The target is a Rieske 2Fe-2S domain-containing protein from Pseudomonadota. The binding site spans short strands, a small helix and nearby loops, mixing acidic and hydrophobic side chains.

Target sequence: MRIKASNLIALCASADVPEDEGLRVELQGMPTIAVYRVNDEYYATDDLCSHGEASLAEGMLKGFEILCPFHLGGFDIRTGKATTAPCYTDIRAYKVLEQEGNLYILQES

The binder is a nanobody, which starts as: QVQLQESGGGLVQAGGSLRLSCAASGHTSRIRNAGWFRQAPGKEREFVGAIRWRSDNTSYADSVKDRFTISRDNAKNTVYLEMNNLKPEDTAVYYCAAARKIIVYDYKPSSFDYWGQGTQVTVSS

A model of the two together, with the target as the first chain:
């Protein structure tokens, strides 16, 4: 798949991403991003839980579900859909591309 | 809760070298960036350089690039700043800082969550 360089926003090295939890990434002009690794594939969502004030990256990653550390509400990291109450509002998910050991998100919105 | 302790500061002649250390203790598992800042008398705290905890990616302020090197030792939870070809303008209190996030481009003090007490570096001419 061919992607224009101007649509890619750099996140981190793939080596930066832990298992079993996410990785917080601070960017310019965007909300903080949470990055996840499952079976050596990479995913990204907004880091702020839509329920409020919690970092999803600092929650518990179980399969493709990230659980918010405060109230254990959850989201599917592939889609951003809220999966577990009390989280009701979906969050944004981003398409992640890996290139030469570095991770990027594709900006399409 | 993370505690950072700097060491290795002192007095050095211009052109000389020093190595600073920053040992991290406490709940260090979520440290993603570490870095060094400095503050000269009458000036604001300024970025010196940073390193990513897991990938060893480094960034430096233009004023110290090619003279300073940041490295880390995973076994000791320690970050180092090797300062070479020191100039009187490098005289400052040097602070170690750590963040619970990757910082992609703008290493502002507000992006760092934990700070050491600082160590004095004085470069005499």

Both chains are numbered sequentially, without an antibody numbering scheme. Every structure and binding effect here is computed, and none has been measured.

## Round 1

With R32E+Y105D, predicted affinity falls far below that of the starting design. R32 in CDR1 had formed a salt bridge with target E21, while Y105 in CDR3 lay against target L27 and Q28. The variant has no reliable pose, perhaps because added negative charge repels an already acidic surface.

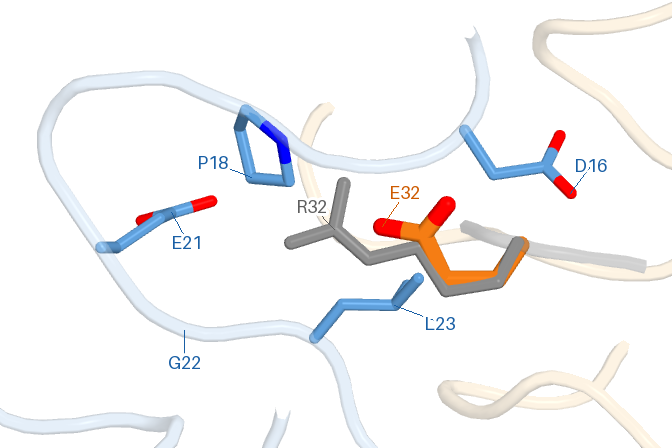
R32E near target E21, G22 and L23, with the old side chain gray, the new one orange and target residues blue. In every panel, a dashed line is a polar contact in that particular model; some don't hold up in repeat predictions, and the text doesn't count them.

## Round 2

R32F+R100K also scores far below the start. F32 rests on target P18 and L23 but cannot pair with E21, while K100 in CDR3 preserves the salt bridge to target E58. Binder R54 and Y105 lose contacts too, and neither edit can be singled out.

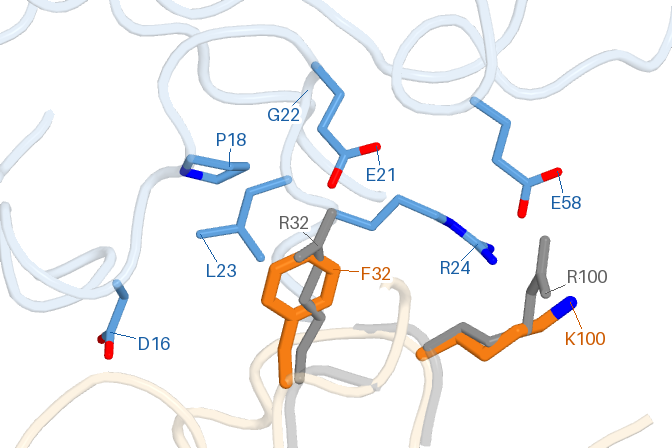
R32F+R100K near target E21, L23 and E58.

## Round 3

N57I improves predicted binding and becomes the current lead. This CDR2 position had no stable contact, and isoleucine only grazes target A13, while binder S55 and I102 lose contacts. These changes do not readily explain the gain.

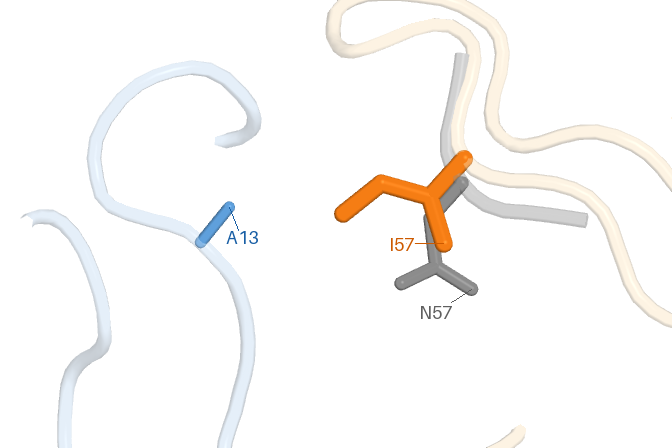
N57I beside target A13.

## Round 4

R32V+S111G scores below the current lead. Valine still touches target L23 but cannot make arginine's polar contacts with E21 and G22. In CDR3, G111 lacks serine's hydrogen bond to target E26, and K108 loses its salt bridge there. Leaving these acids with fewer partners is a plausible cost.

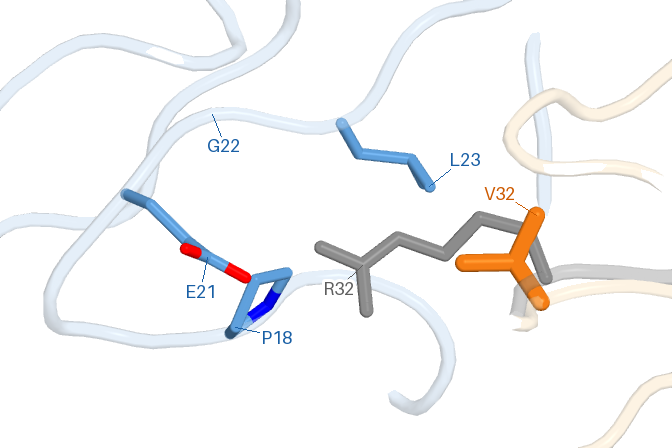
R32V near target E21, G22 and L23.

## Round 5

Predicted binding is reduced by S55N+D106E. N55 in CDR2 retains the hydrogen bond to target D16, and CDR3 position 106 still only brushes target E26. However, binder R54 loses its hold on target A15, D16 and P18, suggesting a disturbance of CDR2.

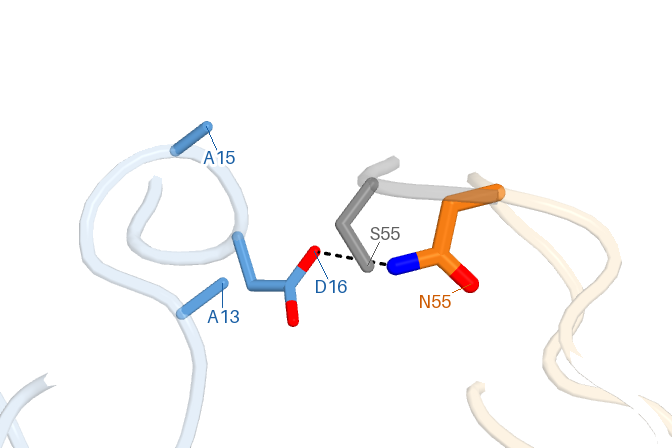
S55N near target A13, A15 and D16.

## Round 6

K101W+Y105K brings a steep fall in predicted affinity. K101 in CDR3 had formed a salt bridge with target E26, and Y105 had covered L27 and Q28. Tryptophan cannot replace that charge, nor lysine that aromatic ring, but no dependable pose emerges to show which matters.

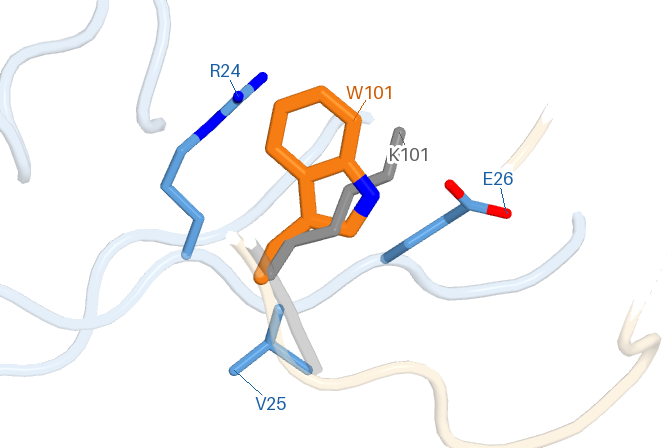
K101W, laid onto the earlier design's pose, near target R24, V25 and E26.

## Round 7

R30K+R52L scores far below the current lead. R30 in CDR1 had paired with target E21 and hydrogen-bonded to the E58 backbone, while R52 in CDR2 paired with target D16. The variant's placement is uncertain. Lysine keeps a positive charge at 30, whereas leucine removes it at 52.

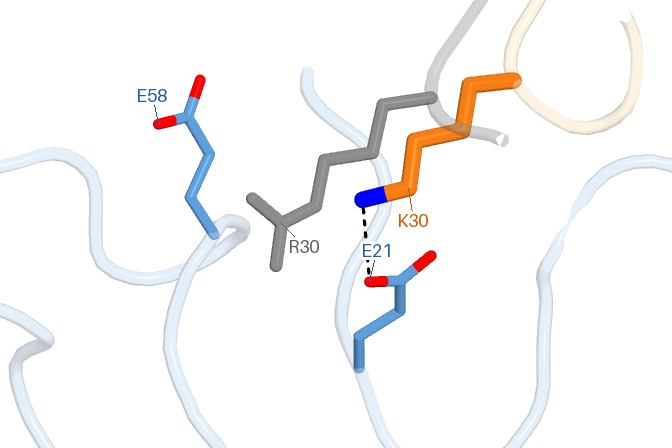
R30K near target E21 and E58.

## Round 8

Predicted affinity rises with I102V+Y105N, and both CDR3 edits join the current lead. The smaller V102 still packs against target D16, L23 and V25 and keeps its backbone hydrogen bonds to R24 and E26, as a valine suited to strand pairing might. N105 gives up tyrosine's packing, and binder S55 now touches target A15. The source of the gain is unclear.

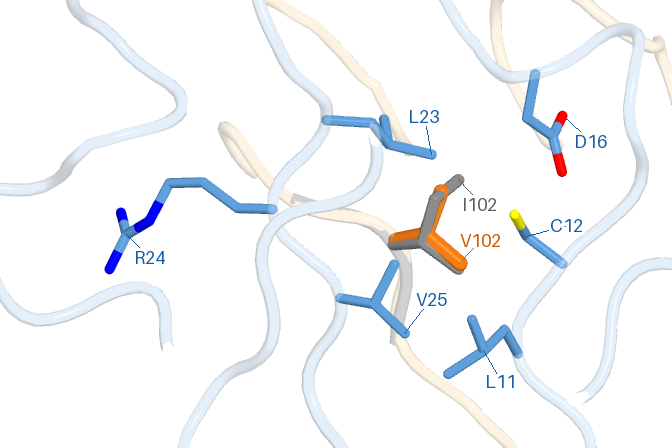
I102V among target D16, L23, R24 and V25.

## Round 9

With R30V+S55G, predicted binding is greatly reduced. V30 no longer reaches target E21 or E58, and G55 has no hydroxyl to offer target D16. Binder R32 and R52 also lose their salt bridges, so the damage appears to spread across CDR1 and CDR2.

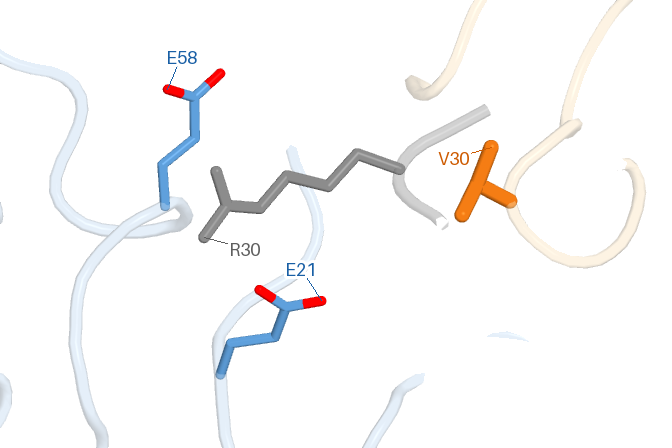
R30V near target E21 and E58.

## Round 10

I31V+D106N scores above the current lead and replaces it. Position 31 in CDR1 makes no lasting target contact in either form. D106 had only skimmed target E26 and Q28, whereas N106 settles against Q28. Removing a negative charge near E26 may help, though neither edit is tested alone.

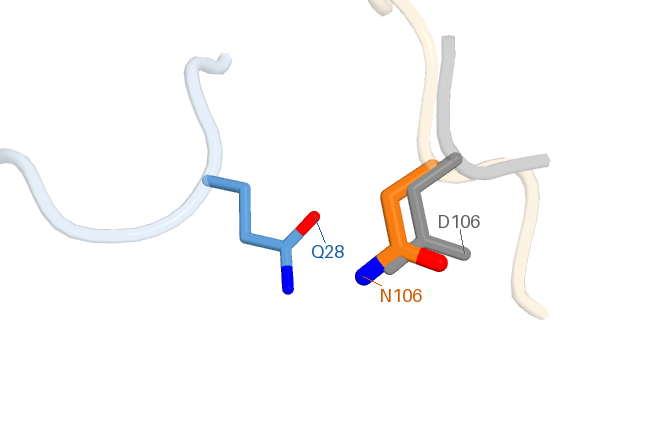
D106N beside target Q28.

## Round 11

R54Q lowers predicted affinity. This CDR2 arginine had hydrogen-bonded to the backbone of target A15 and D16 and lain against P18, while glutamine makes only glancing contact. Arginine's reach and hydrogen-bond donors probably suit this spot better.

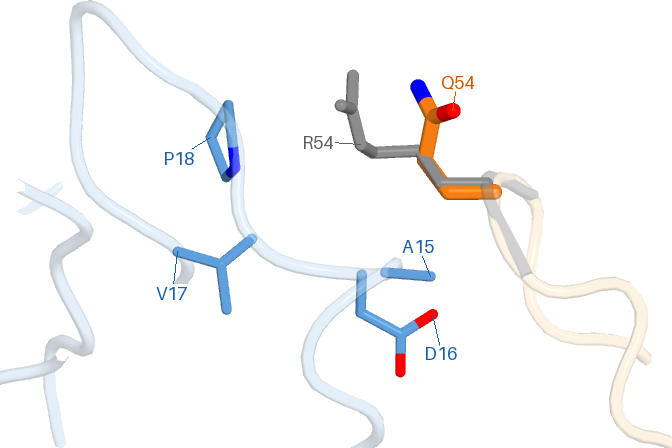
R54Q near target A15, D16 and P18.

## Round 12

R32Y+R52V sharply reduces predicted binding. The edits remove the charges that paired with target E21 and D16, respectively, and no convincing pose remains. This round alone cannot separate their effects.

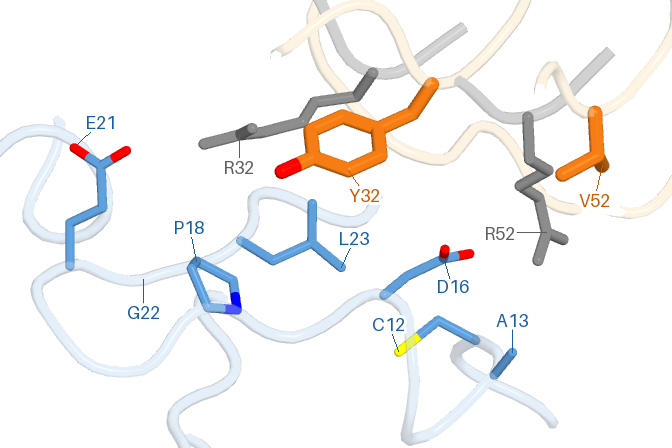
R32Y+R52V near target D16, E21 and L23.

## Round 13

R52K+S55V scores far below the current lead. Although still positive, K52 does not hold the salt bridge to target D16. V55 cannot replace serine's hydrogen bond there and only grazes target A13. Charge alone may be insufficient at 52, but the second edit clouds that inference.

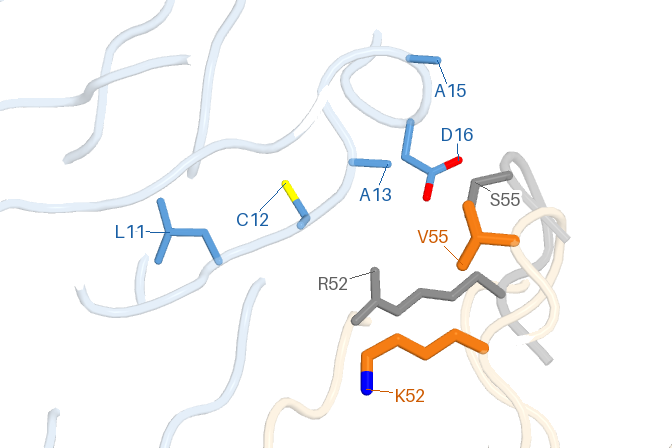
R52K+S55V near target A13, A15 and D16.

## Round 14

Predicted affinity falls steeply with R32S+R54K, and the pose is unresolved. Serine is probably too short to replace R32 at target E21 and L23. Lysine lacks the branched tip with which R54 may have engaged the backbone of target A15 and D16.

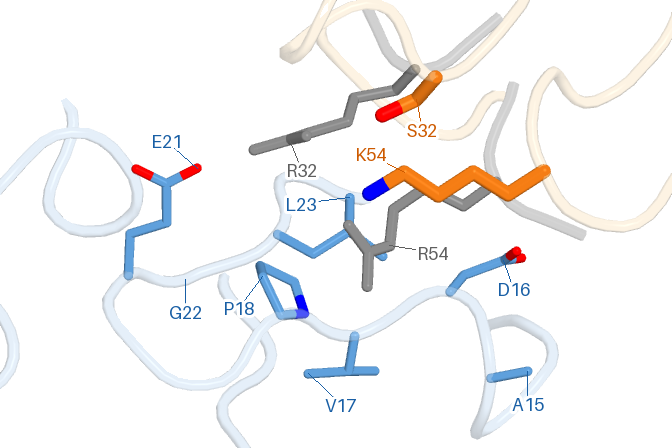
R32S+R54K near target A15, D16, E21 and L23.

## Round 15

R52V by itself greatly reduces predicted binding. Short, uncharged valine cannot form the salt bridge to target D16, and no trustworthy pose is found. This edit is enough to account for round 12.

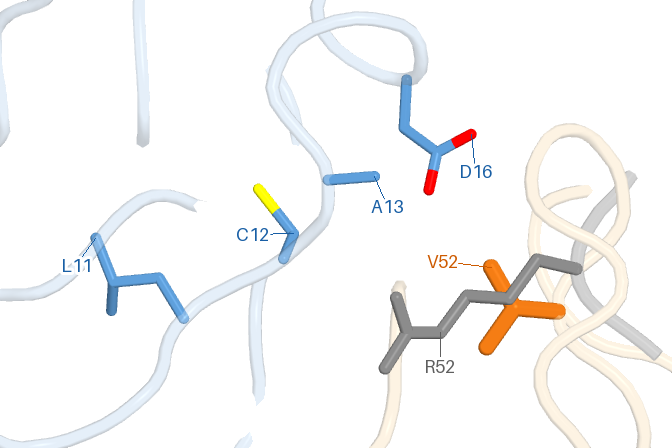
R52V near target A13 and D16.

## Round 16

R32Y alone leaves predicted binding essentially unchanged, and the current lead stays. Tyrosine trades the salt bridge to target E21 for a hydrogen bond, keeps touching L23 and adds packing on P18. Position 32 can therefore do without a charge, perhaps provided it still engages E21.

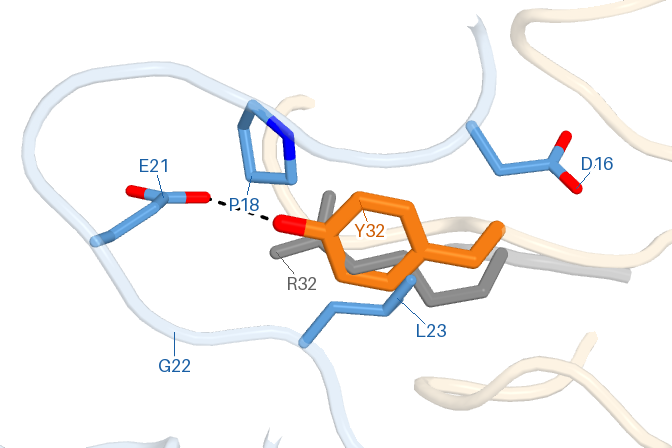
R32Y near target P18, E21 and L23.

## Round 17

R30G+R52Y scores far below the current lead, with no settled pose. Glycine removes the side chain that spanned target E21 and E58. Tyrosine offers bulk and a hydroxyl at 52, but no charge to pair with target D16.

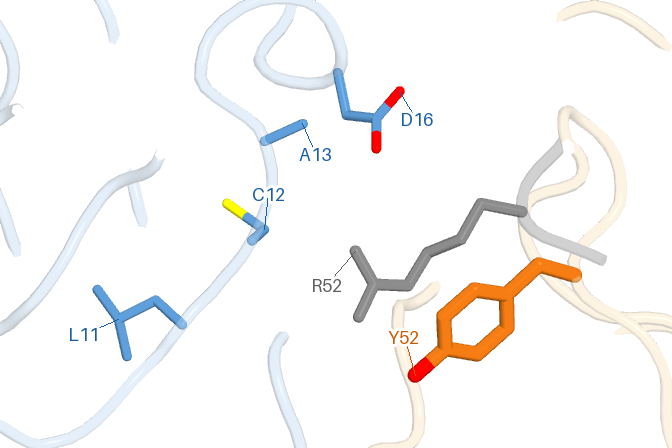
R52Y near target A13 and D16.

## Round 18

R32H+N105R causes a large fall in predicted affinity. H32 lies against target P18 and L23 but does not bond to E21, and position 105 remains without a stable contact. The contrast with tyrosine fits a need to engage E21, though R105 may contribute.

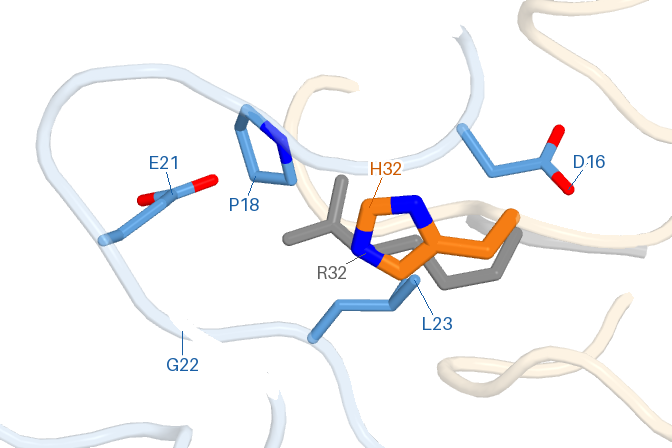
R32H near target P18, E21 and L23.

## What the predictions favor

The best design is the lead from round 10, carrying I31V+N57I+I102V+Y105N+D106N. Its predicted binding is greatly improved over the start, and its interface is modelled with confidence.

Final sequence: QVQLQESGGGLVQAGGSLRLSCAASGHTSRVRNAGWFRQAPGKEREFVGAIRWRSDITSYADSVKDRFTISRDNAKNTVYLEMNNLKPEDTAVYYCAAARKVIVNNYKPSSFDYWGQGTQVTVSS

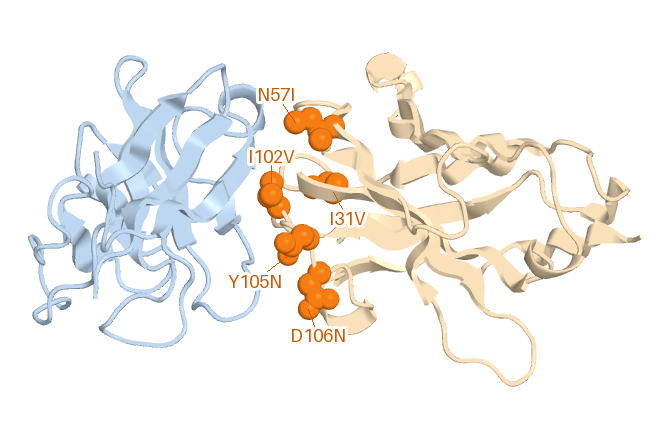
The final complex, with the target pale blue, the binder pale orange and side chains that differ from the start as orange spheres.

The predictions favor positive and hydrogen-bonding side chains facing the target's acids. Around target D16, the clearest preferences are binder R52 for a salt bridge and R54 for backbone hydrogen bonds, supported by S55. Target E21 is served by arginine or tyrosine at binder position 32 and by R30, although R30 is only ever changed alongside another residue.

In CDR3, the favored design pairs the backbones of the small hydrophobic residues V102 and V104 with the target's R24 to E26 stretch. Binder K101, K108 and S111 surround target E26, and R100 meets E58. The gains come from modest, uncharged replacements, mostly at the interface's margins, including the neutral N106 against target Q28.

The predictions argue against replacing R52, shortening R54, leaving target D16, E21 or E26 short of polar partners, or assuming that lysine can stand in for arginine.